# Editing a minibinder against an FMN reductase

The target is an NAD(P)H-dependent FMN reductase from the bacterial order Hyphomicrobiales. Its site spans two helices, neighbouring strands and the loops around them.

Target sequence: MAIRVLVLPGSLSSGSLNTRLAAAATKTLALRGAEVTRVSLGDYPLPFYEGDVDLRGGVPEKARALARQLRAHDAVLIVSPEDNAGIPAVLKNAIDWMGREDVKSFRDRVFALASASSDPFGGLCGLLALRQVLEASALGALVIPEHFLLPDAENAFDEREELKDRTASRRLDGVLQALMQRGAALKLARES

Starting minibinder, 63 residues: RRFTPEEQERIRRFVRERAAAHAERNGGDGRLVFYLPEADGIVFDIEATPEKIERYLERLFRR

Structure prediction before any mutation:
Amino acid sequence: MAIRVLVLPGSLSSGSLNTRLAAAATKTLALRGAEVTRVSLGDYPLPFYEGDVDLRGGVPEKARALARQLRAHDAVLIVSPEDNAGIPAVLKNAIDWMGREDVKSFRDRVFALASASSDPFGGLCGLLALRQVLEASALGALVIPEHFLLPDAENAFDEREELKDRTASRRLDGVLQALMQRGAALKLARES
Amino acid sequence: RRFTPEEQERIRRFVRERAAAHAERNGGDGRLVFYLPEADGIVFDIEATPEKIERYLERLFRR
Repeated sequence: MAIRVLVLPGSLSSGSLNTRLAAAATKTLALRGAEVTRVSLGDYPLPFYEGDVDLRGGVPEKARALARQLRAHDAVLIVSPEDNAGIPAVLKNAIDWMGREDVKSFRDRVFALASASSDPFGGLCGLLALRQVLEASALGALVIPEHFLLPDAENAFDEREELKDRTASRRLDGVLQALMQRGAALKLARES
Repeated sequence: RRFTPEEQERIRRFVRERAAAHAERNGGDGRLVFYLPEADGIVFDIEATPEKIERYLERLFRR
């Protein structure tokens, strides 16, 4: 039974470290038998979120489309940079809109988090902030404890866009396997 | 790297079926990525619109 995995980069830049990490993770997931959808937040332009906004006309269509992506998948990998020790504004804005549309989109899925950074901490602070937002009772996402941090990432990729360091590659693979296993288990439990 | 006509038709069927399911489940957004052992172990990474799928398949089979 092939599970469906959504890969969501938290950056708009096509050449960014996290876009490259997302692509490498996507290939690994596919080779292990997942059916992967990789999206770009640039395809989902959203207005600046305000919690007091009048929604008599509903949430923006792109917010509904993005929430639909979550619902279409058994597991989600978010690959996000850290901006000022936190979640990038574009990613947080998307999460806020998706939560306004339908919080069930978060609760019925398993999440894993990854980050690449040029600094030695690999995006840890941003990843922890993102975990807090997702796991909060308002969204209630199931985030696996395994995460992937890629510090000093500027030269981490080879000419094939794969991780040069075999230990890092095995760590990434371990996180992705855990995501697929937990996603499959949750899917089976829902269907029982 | 040459596929027989039978292999080509089987690959077209697999890709089209997955793309149709993707469109039904989520509107066809994003890039659809999957591994197909029957295609010499190729990882497909495509925009899942009908036009781009057919263009991708045409390029794949002319190699």

Every structure and binding outcome here is computed, not measured. Each variant is built from and compared with the reference, the best design so far. Edited residues always belong to the binder.

## Lys25, Ala30 and Asn35

What comes of lysine in place of Arg25, alanine in place of Gly30 and asparagine in place of Tyr35? Helical Arg25 salt-bridges target Glu35, loop residue Gly30 grazes target Arg38, and strand residue Tyr35 rests on target Leu31.

Result: This is a far poorer predicted binder. It has no reliable pose, and no single edit can be blamed.

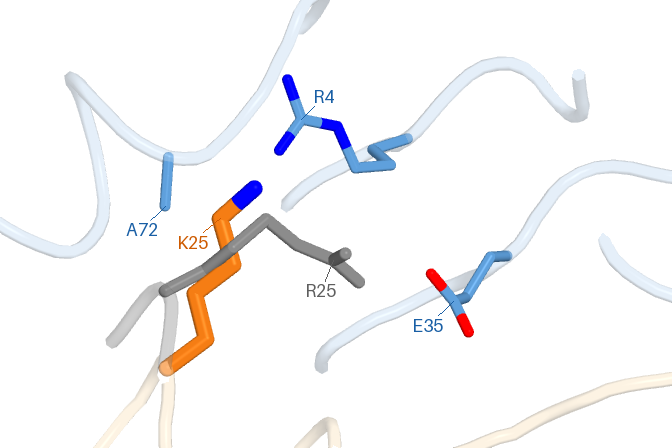
Lysine (orange) in place of Arg25 (gray), with target Arg4, Glu35 and Ala72 (blue). Dashes in these pictures mark polar contacts in a single prediction; the description keeps to bonds found in a majority of the models.

## Lys2, Tyr33 and Asp38

How about lysine in place of Arg2, tyrosine in place of Val33 and aspartate in place of Glu38? Only Val33, in the first strand, holds steady contacts, touching target Thr26 and pairing backbones with target Val36.

Result: Predicted binding is much poorer. Tyr33 hydrogen-bonds to target Arg38, which loses its salt bridge to binder Asp45, possibly a costly trade.

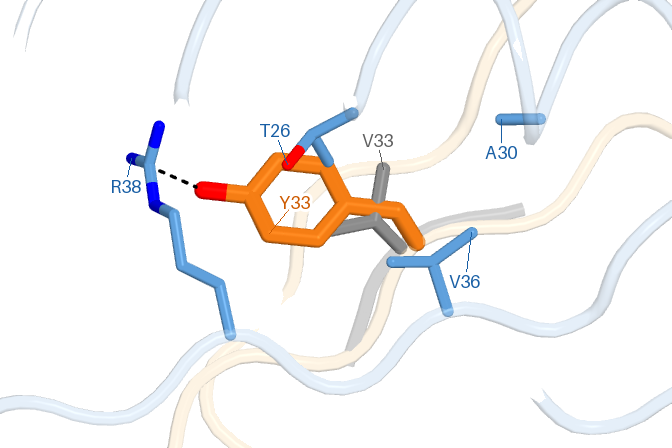
Tyrosine in place of Val33, with target Thr26, Val36 and Arg38.

## Lys18, Glu33 and Val46

What follows from lysine in place of Arg18, glutamate in place of Val33 and valine in place of Ile46? Arg18 brushes target Glu35, Val33 meets target Thr26 and Val36, and Ile46 has no lasting contact.

Result: The variant is a far poorer predicted binder, although Lys18 and Glu33 salt-bridge target Glu35 and Arg38, respectively. Binder Leu32 loses its packing, and partly burying a charge at 33 may be expensive.

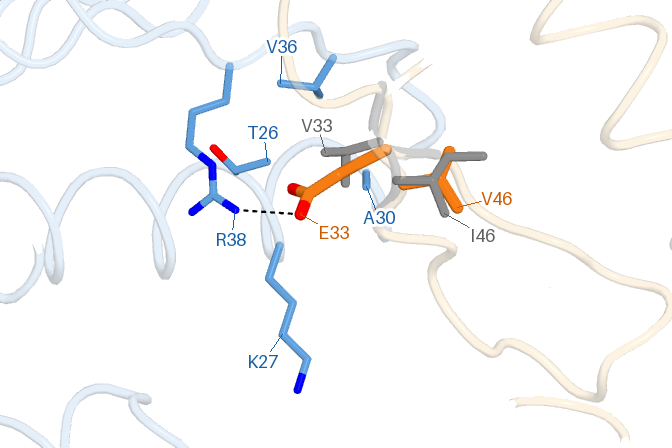
Glutamate in place of Val33 and valine in place of Ile46, with target Thr26, Val36 and Arg38.

## Pro32

What does proline in place of Leu32 do? This first-strand leucine lies against target Glu35.

Result: It makes a much poorer predicted binder. Pro32 only skims target Val36 and, lacking a backbone NH, probably distorts the strand.

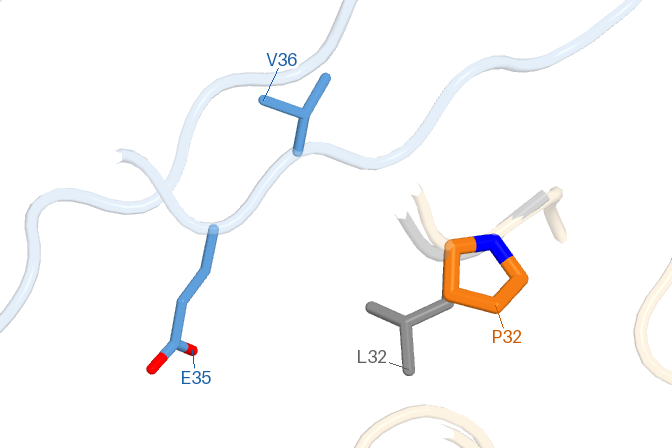
Proline in place of Leu32, with target Glu35 and Val36.

## Lys18, Leu22 and His29

What about lysine in place of Arg18, leucine in place of His22 and histidine in place of Asp29? Arg18 grazes target Glu35, helical His22 touches target Thr37, and loop residue Asp29 hydrogen-bonds to target Tyr44.

Result: Predicted binding is far poorer, with no dependable pose. Losing the polar group at 22 or the acid at 29 could contribute.

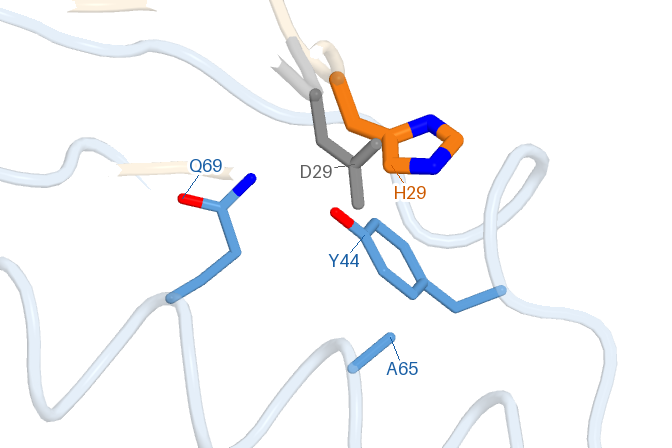
Histidine in place of Asp29, with target Tyr44, Ala65 and Gln69.

## Ile33

How does isoleucine in place of Val33 fare? The valine contacts target Thr26 and Val36.

Result: The variant is about as good a predicted binder as the reference, which stays. Ile33 keeps the backbone pairing and adds packing on target Val36 and Arg38. Both residues are β-branched and hydrophobic, which likely suits this strand.

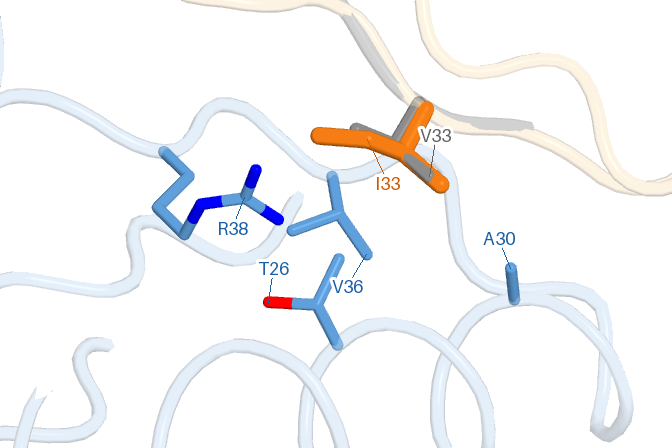
Isoleucine in place of Val33, with target Thr26, Val36 and Arg38.

## Asn18, Asn25 and Asn33

What happens with asparagine in place of Arg18, Arg25 and Val33? Arg18 skims target Glu35, Arg25 salt-bridges it, and Val33 pairs with target Val36.

Result: A far poorer predicted binder emerges, without a trustworthy pose. Asparagine offers neither positive charge nor hydrophobic packing, and both losses may matter.

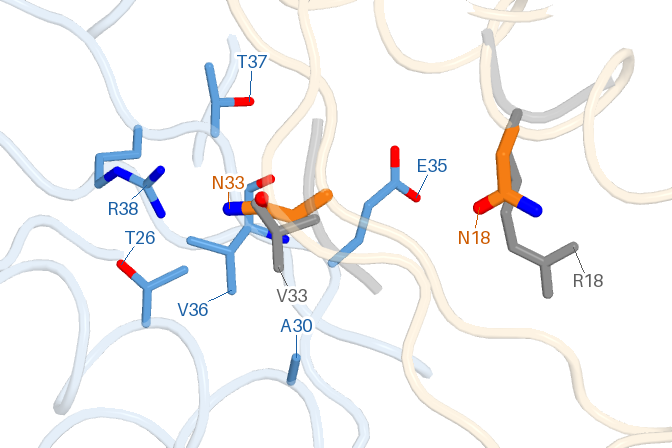
Asparagine in place of Val33 and Arg18, laid onto the reference pose, with target Thr26, Glu35 and Val36.

## Arg30, Leu34 and Trp35

What of arginine in place of Gly30, leucine in place of Phe34 and tryptophan in place of Tyr35? Gly30 brushes target Thr37 through Val39, Phe34 grazes target Ala30 and Ala34, and Tyr35 meets target Leu31.

Result: The variant is a much poorer predicted binder and finds no convincing pose. Arginine may crowd the loop or repel target Arg38.

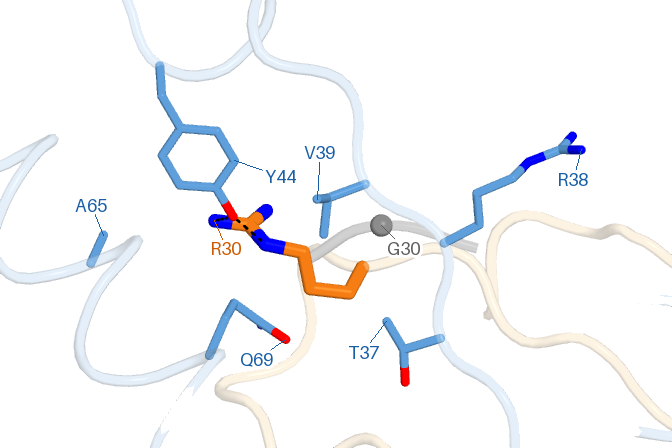
Arginine in place of Gly30, with target Thr37, Arg38 and Val39.

## Tyr26

What does tyrosine in place of Asn26 bring? This first-helix asparagine hydrogen-bonds to target Gln69 and touches target Ala72.

Result: This edit alone gives a far poorer predicted binder with no reliable pose. The ring is probably too large to fit against the target helix.

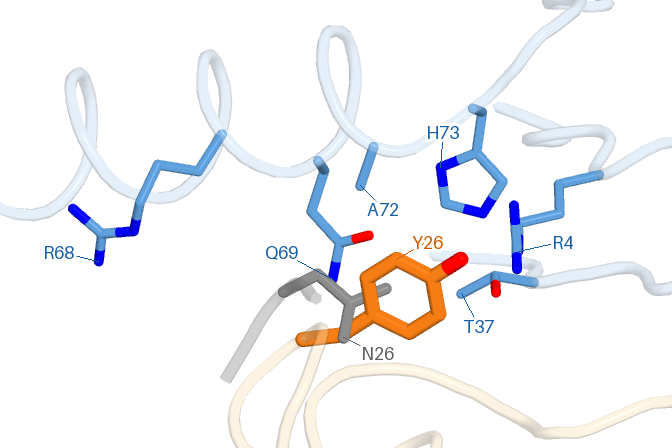
Tyrosine in place of Asn26, with target Arg68, Gln69 and Ala72.

## Asn25

How does asparagine in place of Arg25 do alone? The arginine salt-bridges target Glu35 while lying against the like-charged target Arg4.

Result: It is a poorer predicted binder. Asn25 makes only glancing contacts, suggesting that the salt bridge and packing outweigh any repulsion.

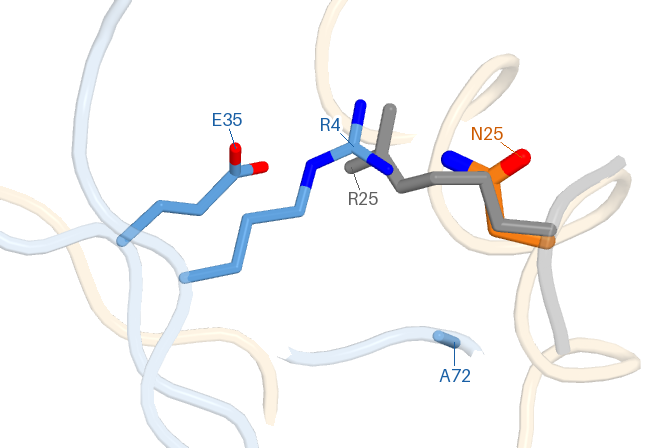
Asparagine in place of Arg25, with target Arg4, Glu35 and Ala72.

## Val30, Arg35 and Glu45

What results from valine in place of Gly30, arginine in place of Tyr35 and glutamate in place of Asp45? Gly30 skims target Arg38, second-strand Asp45 salt-bridges it, and Tyr35 touches target Leu31.

Result: Predicted binding is far poorer, and the pose is uncertain. The loop may need glycine's flexibility, although every Gly30 edit has come with one at Tyr35.

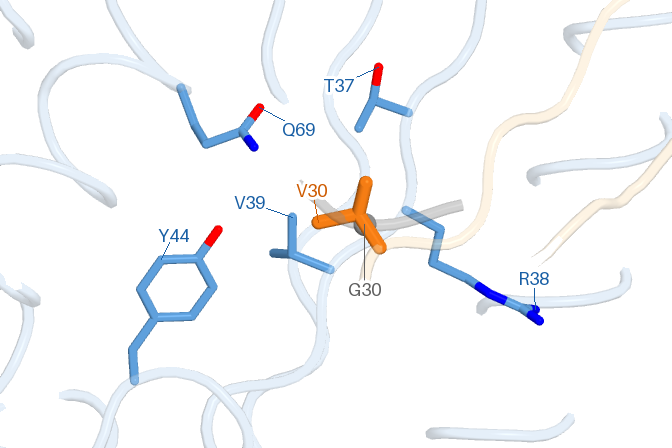
Valine in place of Gly30, with target Thr37, Arg38 and Val39.

## Val53

Does valine in place of Ile53 matter? This second-helix residue has no steady target contact.

Result: The variant is a better predicted binder and becomes the reference. Val53 also stays clear of the target, so contacts do not explain the gain.

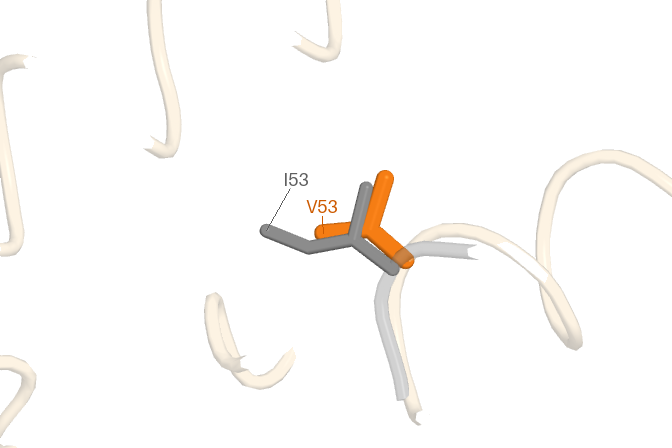
Valine in place of Ile53, with no target residue close enough to draw.

## Arg22, Phe32 and His35

What about arginine in place of His22, phenylalanine in place of Leu32 and histidine in place of Tyr35? The old residues rest on target Thr37, Glu35 and Leu31, respectively.

Result: Together they make a poorer predicted binder. Arg22 hydrogen-bonds to target Thr37, the other two keep their partners, and binder Arg18 salt-bridges target Glu35, leaving the decline unexplained.

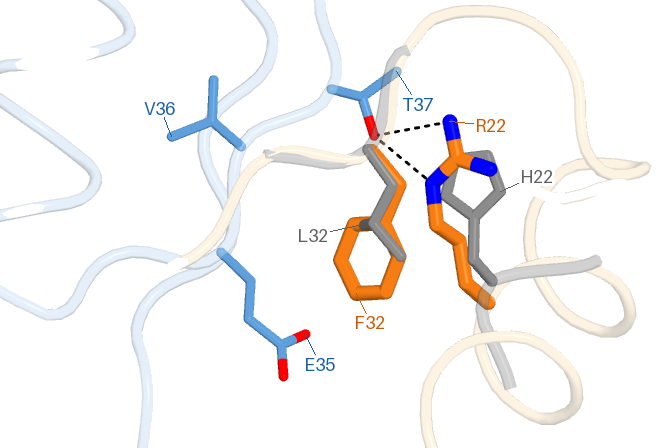
Phenylalanine in place of Leu32 and arginine in place of His22, with target Glu35, Val36 and Thr37.

## Phe31, Tyr34 and Ile43

What follows from phenylalanine in place of Arg31, tyrosine in place of Phe34 and isoleucine in place of Val43? Arg31 pairs backbones with target Arg38, Phe34 grazes target Ala30, and second-strand Val43 touches target Leu31.

Result: This is a much poorer predicted binder, lacking a credible pose. The added bulk may disturb the strands.

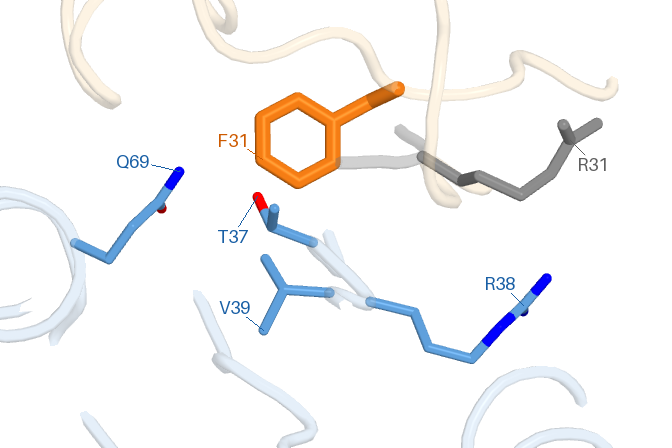
Phenylalanine in place of Arg31, laid onto the reference pose, with target Thr37, Arg38 and Val39.

## Thr26, Glu29 and Ala35

How do threonine in place of Asn26, glutamate in place of Asp29 and alanine in place of Tyr35 fare? Asn26 now only packs against target Gln69, Asp29 hydrogen-bonds to target Tyr44, and Tyr35 meets target Leu31.

Result: The variant is a better predicted binder, and all three edits carry forward. Those contacts survive, Glu29 adds a backbone hydrogen bond to target Gln69, and binder His22 trades packing for a hydrogen bond with target Thr37. These bonds may help, but no edit is isolated.

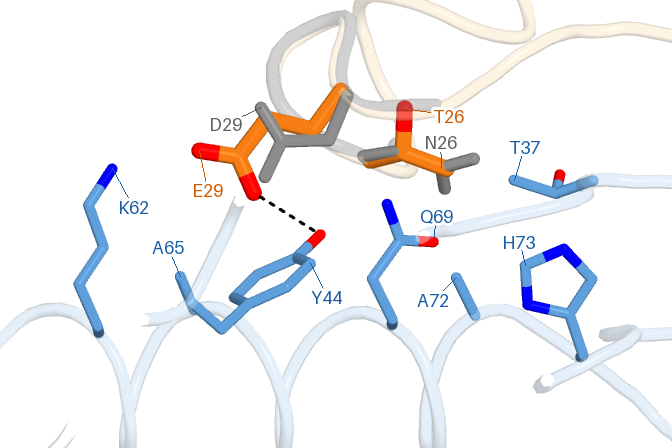
Glutamate in place of Asp29 and threonine in place of Asn26, with target Tyr44, Lys62 and Gln69.

## Asn22, Arg23 and Asn41

What comes of asparagine in place of His22, arginine in place of Ala23 and asparagine in place of Gly41? His22 hydrogen-bonds to target Thr37, neighbouring Ala23 has no steady contact, and second-strand Gly41 brushes target Leu31.

Result: A better predicted binder takes over as the reference. Asn22 keeps the hydrogen bond and the other contacts are unchanged, so the cause is unclear.

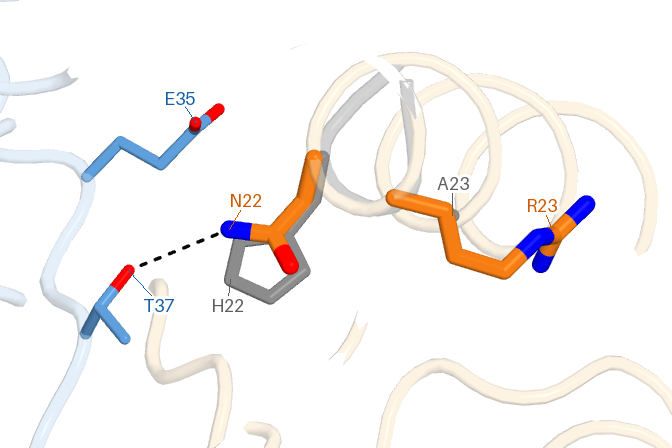
Asparagine in place of His22 and arginine in place of Ala23, with target Glu35 and Thr37.

## Ala43

What does alanine in place of Val43 do? The valine sits against target Leu31.

Result: Predicted binding is poorer. Ala43 hardly reaches the leucine, probably giving up useful hydrophobic packing.

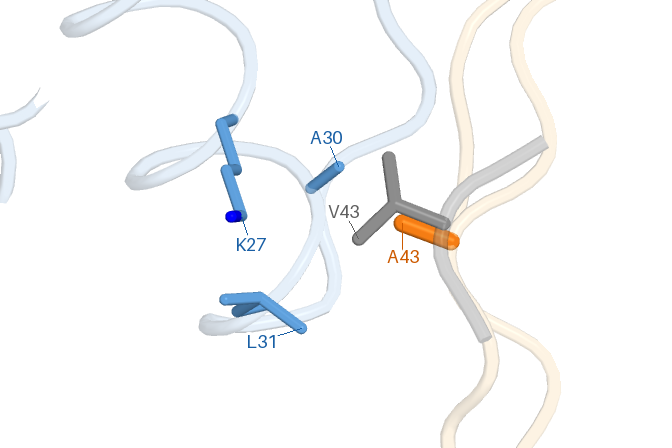
Alanine in place of Val43, with target Lys27, Ala30 and Leu31.

## What this target wants

The best design carries Asn22, Arg23, Thr26, Glu29, Ala35, Asn41 and Val53. It is a far better predicted binder than the start, with a confidently modelled interface.

Final sequence: RRFTPEEQERIRRFVRERAAANRERTGGEGRLVFALPEADNIVFDIEATPEKVERYLERLFRR

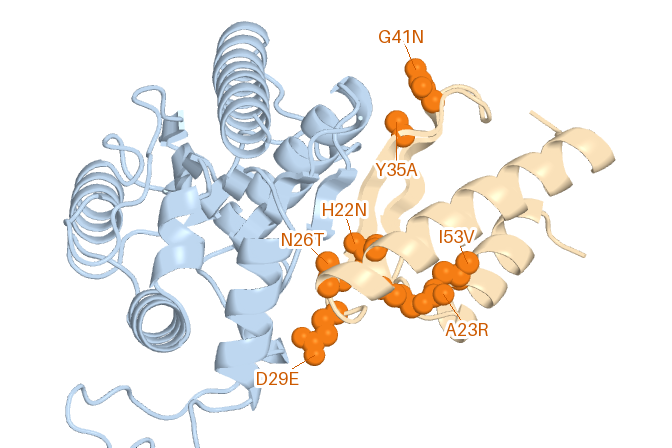
The final complex, target pale blue and binder pale orange, with side chains that differ from the start as orange spheres.

The predictions favor a binder strand whose residues 31 and 33 pair backbones with target Arg38 and Val36, with leucine at 32 and valine or isoleucine at 33. Target Leu31 takes hydrophobic packing from binder Val43, while alanine suffices at binder position 35.

Around this core, they favor polar partners: binder Arg25 for target Glu35, Asp45 for target Arg38, Asn22 for target Thr37, and a compact residue at 26 against target Gln69. Binder Glu29 hydrogen-bonds to target Tyr44 and, in the final model, salt-bridges target Lys62.

On the binder, they argue against proline at 32, tyrosine at 26, asparagine at 25 and alanine at 43. Replacing Gly30, or putting polar or aromatic residues at 33, also looks risky, though that evidence comes only from combined edits.